# Mutational analysis of a minibinder against an Asp23/Gls24 family protein

The target is an Asp23/Gls24 family envelope stress response protein from Eubacteriales.

Target sequence: MGGSKMSATIQNEMGKIVYSDDYIATIVGCAATECYGVVGMAVAKASDGLWNAIKKENLKKGVRISVDESHRLKIDLNVVVEYGISIYAAASSIIETIRYKVESATGLSVKEVNIIVSGIRVQD

Starting binder sequence: SDSLFIFPIDPNGDPNDFYLAKWSIDGDDIEFVDSILVEDEEEKELYREDGQIIYEQLMEEIRNR

Predicted starting complex, target first:
């Protein structure tokens, strides 16, 4: 199932703006790591358990952006959360923050935000 | 509709049968929707270590709401 991936596009009075997946994913990763209870983005090779926001240049890792025919965004992200927090409350806060920040930055509509809680860190 | 994915542990402990449990979030309601088989080995490795703890924590939250 390999087809051309649609680019996130918005039409304005001067033409259209095309947003890269990397740009949107960076907004998403940054927004997620600012939420209470989020330790960082989950990356491949998480076996050593090093999850935190210190790797700013890798904030887009663990984020996947998809665009439908109406140029609405589907955002999937993998996060590491603190042990003992409400996962439901954290997920709700992350979704709300991501929707707000992406729509504010791009003008695009966010159709769906899917949070994959991929790791948990016990507080030292 | 927004979703929360939690990596469920295979009840029989088979490390090669990874499923993500898709839950729908709508206001105060959280509802199980579907199971998604994870076939990609790199993706399995991402979830392998903490999946059971995360699943148990979410189930406790749902039970107590």

All structures and mutational effects described here come from computation, and none has been measured experimentally.

## Phe32→Lys and Gln57→Ile

Mutant: Phe32→Lys with Gln57→Ile; predicted classification: affinity-enhancing relative to the starting binder. Gln57, in the binder's helix, hydrogen-bonds to the backbone of target Gly84 and Ile85 and rests against target Ile87. Isoleucine gives up those bonds, keeps Ile87 and adds target Tyr83, suggesting that a nonpolar side chain suits this patch. Binder Ile25 also gains target Ile95, while binder Ile53 eases away from target Tyr83 and Ile120.

Position 32, in the binder's third strand, makes no stable target contact with either side chain, but its contribution is not isolated. Both mutations are carried forward, and this mutant becomes the incumbent, the best design so far.

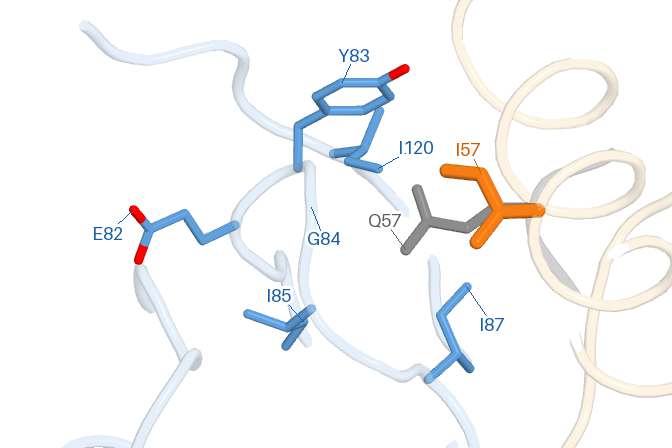
Gln57→Ile near target Tyr83, Gly84, Ile85 and Ile87, with the old side chain gray, the new one orange and target residues blue. The close-ups each come from a single predicted structure, whose polar contacts are dashed; a bond that most other predictions lack is treated as absent in the text.

## Asp2→Ile and Ile57→Phe

Note: Asp2→Ile with Ile57→Phe is expected to weaken the complex greatly. Asp2, in the binder's first strand, forms a salt bridge with target Arg99, hydrogen-bonds to the backbone of target Val113 and touches target Ile95. Isoleucine cannot form the salt bridge, and phenylalanine may be too bulky beside target Tyr83 and Ile87. The mutant cannot be placed reliably on the target, so both explanations are inferences. The incumbent stands.

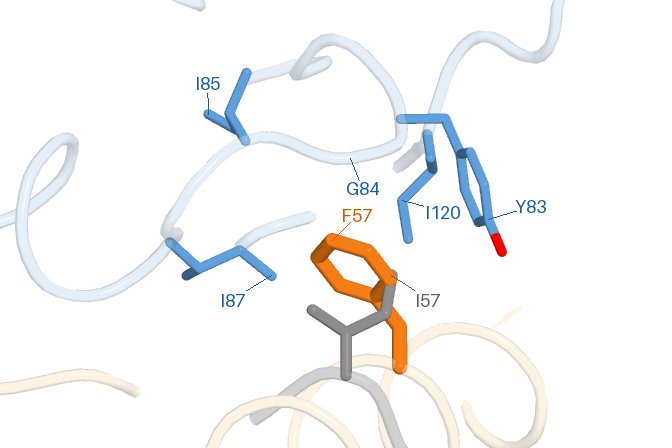
Ile57→Phe with target Tyr83, Ile85, Ile87 and Ile120.

## Phe5→Asn and Asp50→Glu

The predicted effect of Phe5→Asn with Asp50→Glu on binding is detrimental. Binder Phe5 pairs its backbone with target Ile115 and Val117 and lays its ring over target Asn114 and Ile116. Asp50, in the binder's helix, meets target Gly119 and Ile120 and hydrogen-bonds to the latter's backbone. Asparagine offers less nonpolar surface, and the longer glutamate might misplace that bond, although the new geometry is uncertain. Neither mutation is kept.

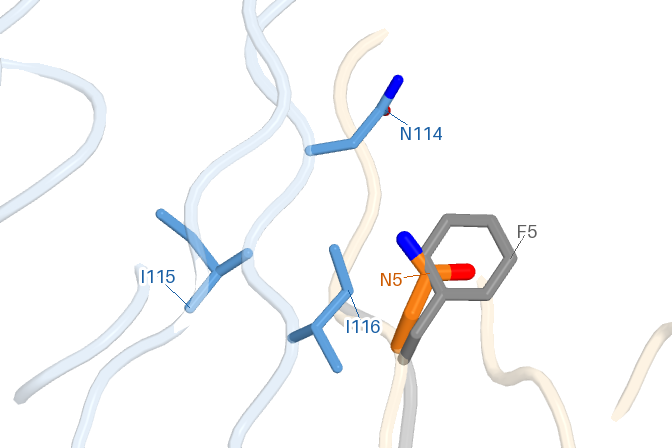
Phe5→Asn with target Asn114, Ile115 and Ile116.

## Tyr47→Leu

Mutant: Tyr47→Leu; predicted classification: affinity-reducing. From the binder's helix, Tyr47 hydrogen-bonds to target Asn78 and lies against target Ile116 and Ser118. Leucine only grazes Ser118, and binder Ile30 also loses target Tyr88. A shorter side chain without a ring or hydroxyl probably cannot span this surface. Tyrosine is retained.

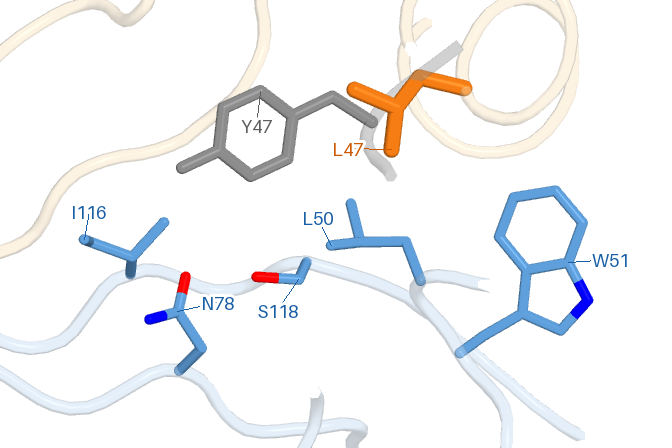
Tyr47→Leu with target Trp51, Asn78, Ile116 and Ser118.

## Asp2→Met and Leu46→Ile

Note: Asp2→Met with Leu46→Ile is expected to weaken the complex. Methionine removes the charge that pairs with target Arg99. Binder Leu46 here contacts target Ala42, Val43, Ala44 and Ser118, and β-branched isoleucine may be less comfortable in the helix. No dependable arrangement emerges for the mutant, and the separate effects are unknown. The incumbent is unchanged.

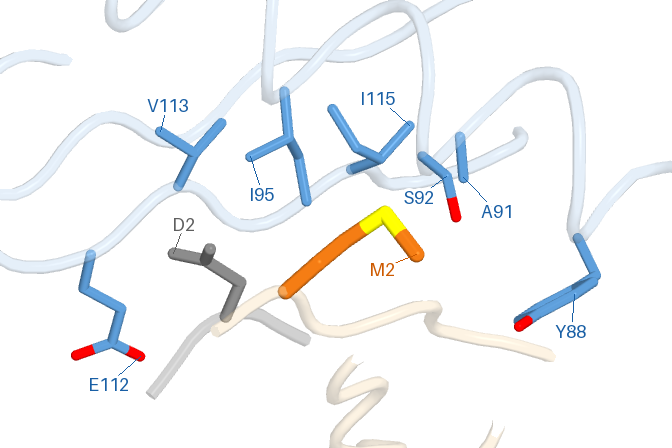
Asp2→Met with target Ala91, Ile95, Val113 and Ile115.

## Leu4→Gln

The computed effect of Leu4→Gln on binding is unfavorable. Leu4 projects from the binder's first strand toward target Ile87, Ala91 and Ile115. The glutamine's placement is unresolved, but an amide in this nonpolar patch would probably shed water without finding replacement hydrogen bonds. Leucine stays.

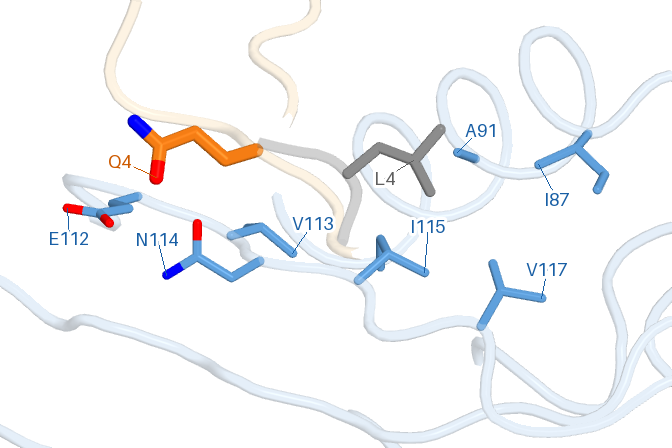
Leu4→Gln, superimposed on the earlier design's pose, with target Ile87, Ala91, Ile115 and Val117.

## Gly27→Asn and Arg65→Glu

Mutant: Gly27→Asn with Arg65→Glu; predicted classification: affinity-reducing. Both binder positions border target Tyr88: the loop residue Gly27 hydrogen-bonds to it through the backbone, and the terminal Arg65 brushes it. The loop may need glycine's conformational freedom, or the charge reversal may be costly. The modelled complex is too uncertain to distinguish these possibilities, and both mutations are dropped.

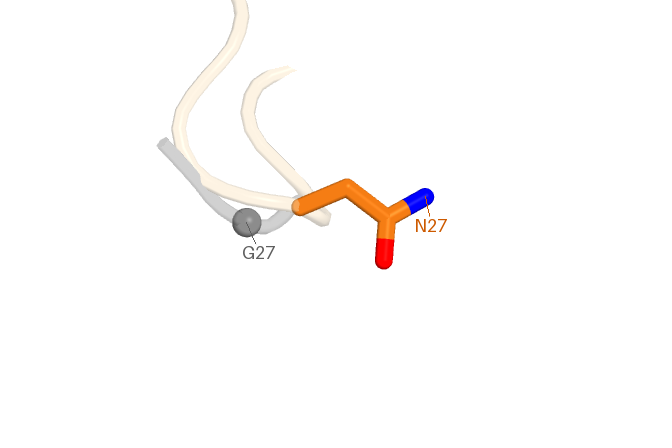
Gly27→Asn, with no target residue close enough to be drawn.

## Asp50→Val and Ile53→Tyr

Note: Asp50→Val with Ile53→Tyr is expected to loosen the complex. Valine's side chain cannot reproduce the hydrogen bond from binder Asp50 to the backbone of target Ile120. One helical turn away, binder Ile53 only skims Ile120, and tyrosine adds bulk there. Bond loss and crowding are both plausible, but no trustworthy pose confirms either. The incumbent remains.

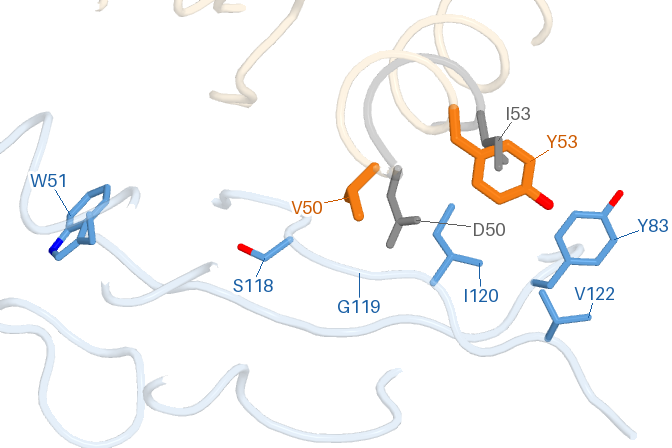
Asp50→Val and Ile53→Tyr with target Trp51, Tyr83, Gly119 and Ile120.

## Trp23→Phe

The predicted effect of Trp23→Phe on binding is favorable. Neither side chain at this position in the binder's second strand contacts the target consistently. Elsewhere, binder Leu4 loses target Ile87 and binder Ile25 loses target Ile95, so the contacts do not explain the gain. The smaller ring may fit the binder's own fold better. This mutant becomes the incumbent.

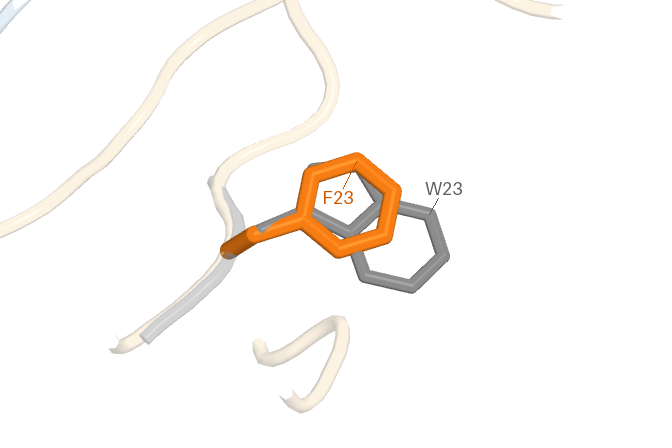
Trp23→Phe, with no target residue within drawing distance.

## Asp29→Ala and Ile54→Asn

Mutant: Asp29→Ala with Ile54→Asn; predicted classification: strongly affinity-reducing. Asp29, in the binder's third strand, has only marginal contact with target Tyr88, whereas Ile54 seats the helix against target Val117, Gly119 and Ile120. A polar amide at that hydrophobic contact is the likelier cause, though the mutations are not separated and the mutant's binding mode is undetermined. Neither is adopted.

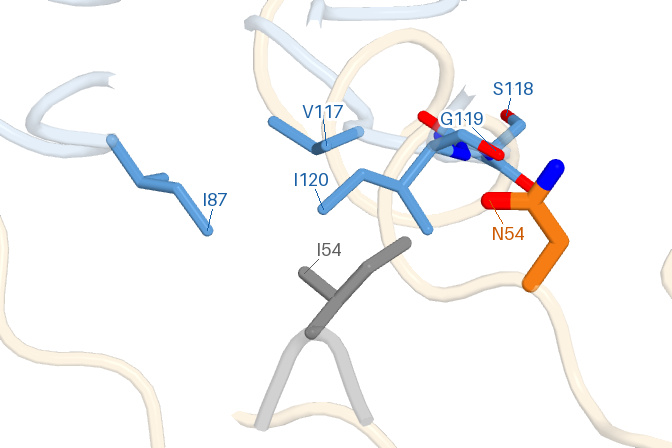
Ile54→Asn, overlaid on the earlier design's pose, with target Ile87, Val117, Gly119 and Ile120.

## Ser1→Asp and Asn12→Asp

Note: Ser1→Asp with Asn12→Asp is expected to weaken the complex. Binder Ser1 lightly touches target Glu112, while aspartate there has no lasting contact. Binder loop position 12 has none before or after. The contacts explain little, although extra negative charge on an already acidic binder, some of it near Glu112, may be unfavorable. The incumbent stands.

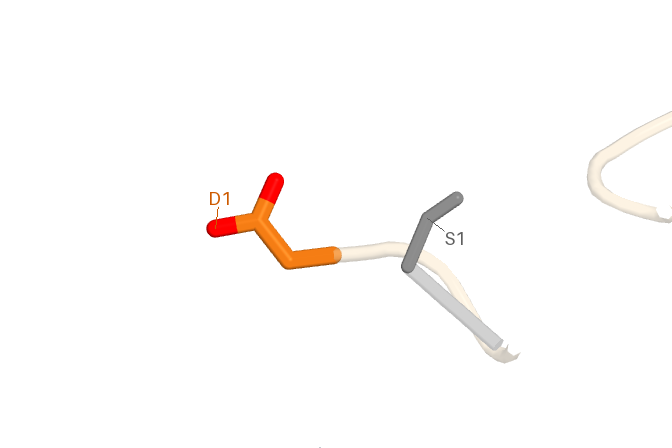
Ser1→Asp, with the old binder laid onto the new pose and no target residue near enough to be drawn.

## Glu42→Lys and Ile57→Phe

The modelled effect of Glu42→Lys with Ile57→Phe on binding is severely detrimental. In the binder's helix, Glu42 has no stable target partner, while Ile57 lies against target Tyr83 and Ile87. The new contacts cannot be assigned with confidence. Phe57 has now accompanied large losses alongside different mutations, which implicates the ring without isolating it. Both mutations are discarded.

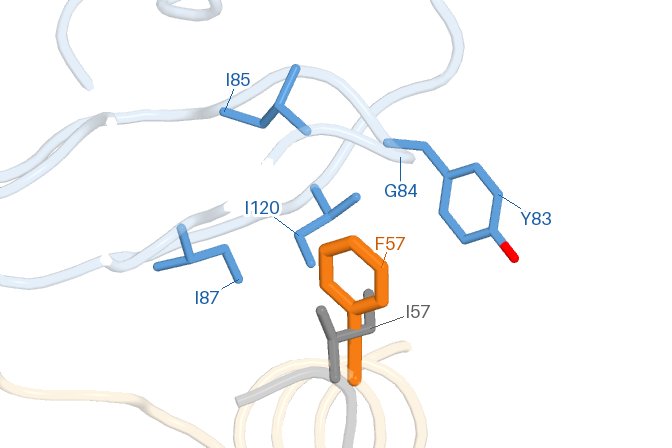
Ile57→Phe beside target Tyr83, Gly84, Ile87 and Ile120.

## Tyr47→Lys

Mutant: Tyr47→Lys; predicted classification: strongly affinity-reducing. The mutation removes the ring that covers target Ile116 and Ser118 and the hydroxyl that reaches target Asn78, and no well-defined complex results. Together with the leucine mutant, this suggests that the site prefers a broad aromatic side chain and is especially ill suited to a flexible, charged one. Tyrosine is again retained.

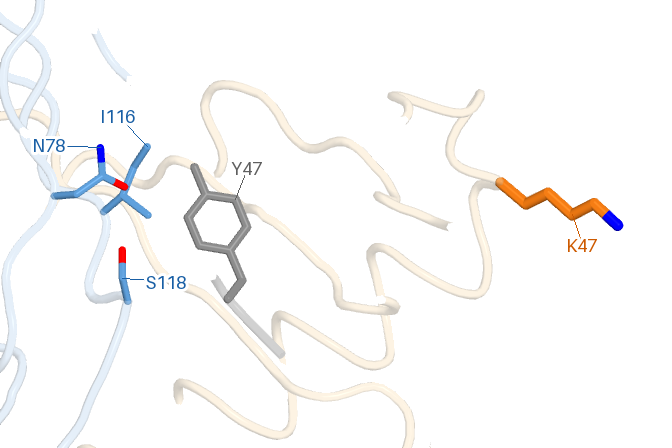
Tyr47→Lys, superimposed on the earlier design's pose, with target Asn78, Ile116 and Ser118.

## Asp2→Val and Ser3→Glu

Note: Asp2→Val with Ser3→Glu is expected to weaken the complex sharply. Valine, like the other replacements of binder Asp2, cannot form the salt bridge to target Arg99. Binder Ser3 pairs with target Val113 and Ile115 through its backbone, which glutamate could also do in principle, but the new charge may be repelled by target Glu112. These remain inferences because the mutant's pose is unreliable. The incumbent is kept.

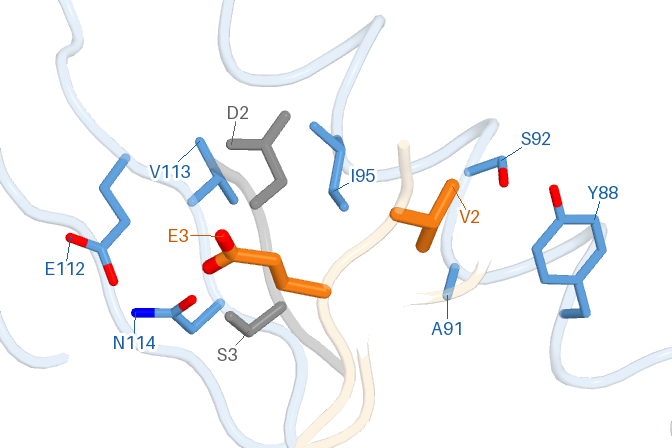
Asp2→Val and Ser3→Glu with target Ile95, Glu112, Val113 and Asn114.

## Ile54→Tyr and Leu58→Gln

The predicted effect of Ile54→Tyr with Leu58→Gln on binding is highly detrimental. Binder Ile54 fits against target Val117, Gly119 and Ile120, and binder Leu58, a turn further along the helix, grazes target Ile87 and Tyr88. Tyrosine may be too large for the first site and glutamine too polar for the second, though the mutant cannot be positioned with any certainty. Neither mutation is carried forward.

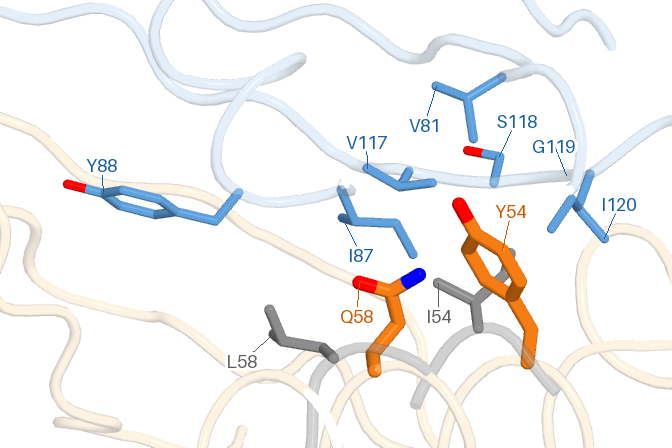
Ile54→Tyr and Leu58→Gln, overlaid on the earlier design's pose, with target Ile87, Tyr88, Val117 and Ile120.

## Pro8→Tyr and Phe18→Leu

Mutant: Pro8→Tyr with Phe18→Leu; predicted classification: strongly affinity-enhancing. Neither position 8, in the binder's first strand, nor position 18, in a loop, holds a target contact before or after. The first strand nevertheless engages more fully: binder Asp2, Leu4 and Phe7 gain packing against target Val113, Val117 and Ser118, respectively. Binder Tyr47 loses target Ile116.

Proline lacks a backbone NH and fits poorly in regular β-structure, so replacing it may let the strand settle against the target. Leu18 could also act by adjusting the binder's fold, and neither mutation can be credited alone. Both enter the incumbent.

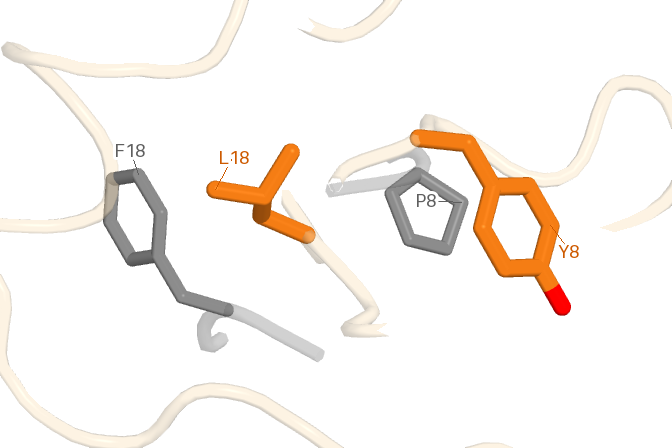
Pro8→Tyr and Phe18→Leu, with no target residue close enough to be shown.

## Phe5→Leu

Note: Phe5→Leu is expected to leave the strength of the complex essentially unchanged. Leucine preserves the backbone pairing with target Ile115 and Val117, still covers target Asn114 and Ile116, and also leans on Ile115. Binder Ser3 gains a hydrogen bond and packing with target Asn114, and binder Ile25 reaches target Tyr88, while binder Asp2 and Arg65 lose packing against target Val113 and Tyr88, respectively. An aromatic ring thus appears dispensable if the side chain remains hydrophobic. The incumbent keeps Phe5.

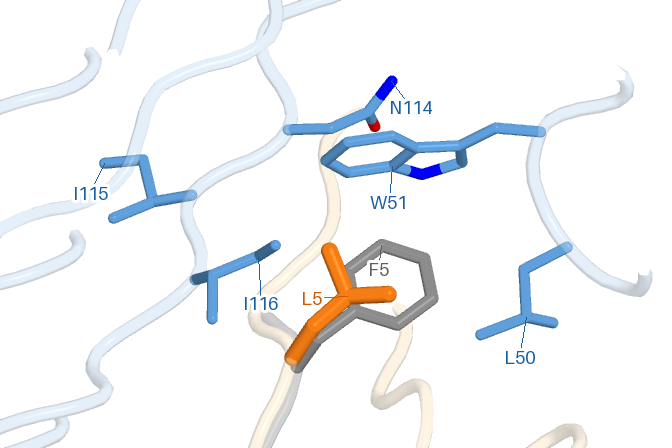
Phe5→Leu with target Leu50, Trp51, Asn114, Ile115 and Ile116.

## Ile57→Tyr

The computed effect of Ile57→Tyr on binding is detrimental. Binder Ile57 now rests on target Ile87. Tyrosine exchanges that contact for a hydrogen bond to target Tyr83 and packing against Tyr83 and target Ile120. Binder Leu20 also gains target Leu50, and binder Glu43 hydrogen-bonds to target Ser47.

The added contacts do not yield a better design. A compact aliphatic fit against Ile87 may matter more, in agreement with the Phe57 mutants. Isoleucine stays.

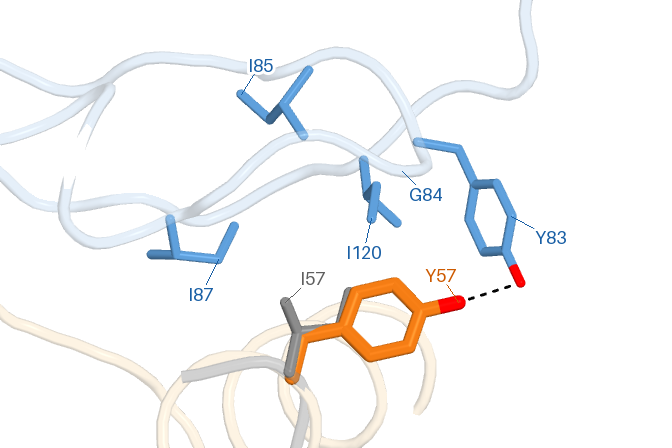
Ile57→Tyr with target Tyr83, Ile85, Ile87 and Ile120.

## Leu46→Glu

Mutant: Leu46→Glu; predicted classification: approximately affinity-neutral. In this incumbent, binder Leu46 only skims target Ala46, Gly49 and Leu50, and glutamate makes a similarly faint contact with target Lys45. The position appears to lie at the interface rim, where a charge can remain solvated. Leucine is retained.

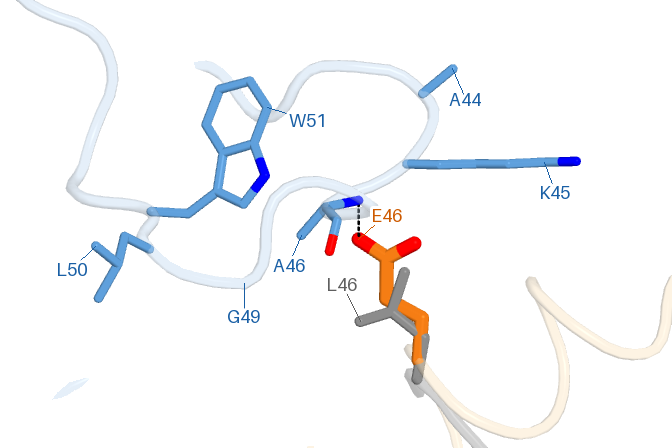
Binder Leu46→Glu with target Lys45, Ala46, Gly49 and Leu50.

## The resulting design

The best design overall carries Pro8→Tyr, Phe18→Leu, Trp23→Phe, Phe32→Lys and Gln57→Ile. It is predicted to bind far better than the starting binder, and its interface is modelled with confidence. Of the mutated residues, only Ile57 contacts the target steadily.

Final binder sequence: SDSLFIFYIDPNGDPNDLYLAKFSIDGDDIEKVDSILVEDEEEKELYREDGQIIYEILMEEIRNR

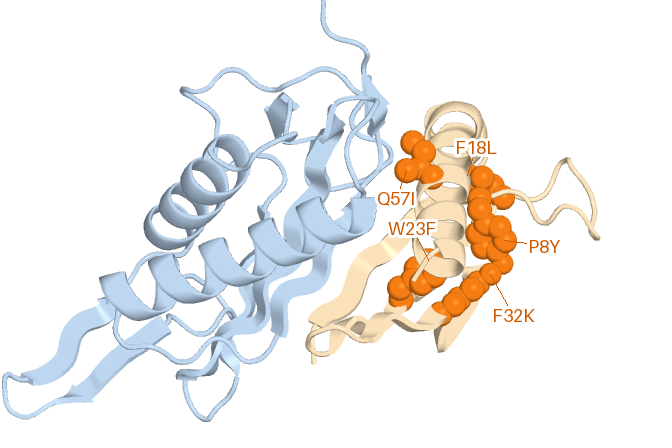
The whole final complex, with the target pale blue, the binder pale orange and side chains that differ from the start as orange spheres.

## What the target asks of a binder

The predictions favor a binder strand that pairs, through the backbone of positions 3 and 5, with target Val113, Ile115 and Val117. They favor aspartate at binder position 2 opposite target Arg99, leucine at 4 against target Ala91 and Val117, and a hydrophobe at 5, where phenylalanine and leucine perform alike.

On the binder's helix, they favor tyrosine at 47 against target Trp51 and Ser118, aspartate at 50 for the backbone of target Ile120, and isoleucine at 54 and 57 for the nonpolar surface around target Ile87. Binder Glu61, never mutated, hydrogen-bonds to target Ser86 and the backbone of target Ile87 and Tyr88. Target Tyr88 is further held by the backbone of binder Gly27 and Asp28 and by binder Ile30, Leu58 and Arg65. Binder position 46 tolerates glutamate. Positions away from the interface also deserve attention, since gains come with Phe23 and with the Tyr8 and Leu18 pair, perhaps through the binder's own fold.

The predictions argue directly against glutamine at binder position 4, leucine or lysine at 47, and tyrosine at 57. With less certainty, because the evidence comes from paired mutations, they also disfavor hydrophobic replacements for Asp2, asparagine at 5, phenylalanine at 57, added negative charge near the N-terminus, and the tested substitutions of binder Gly27, Asp50 and Ile54.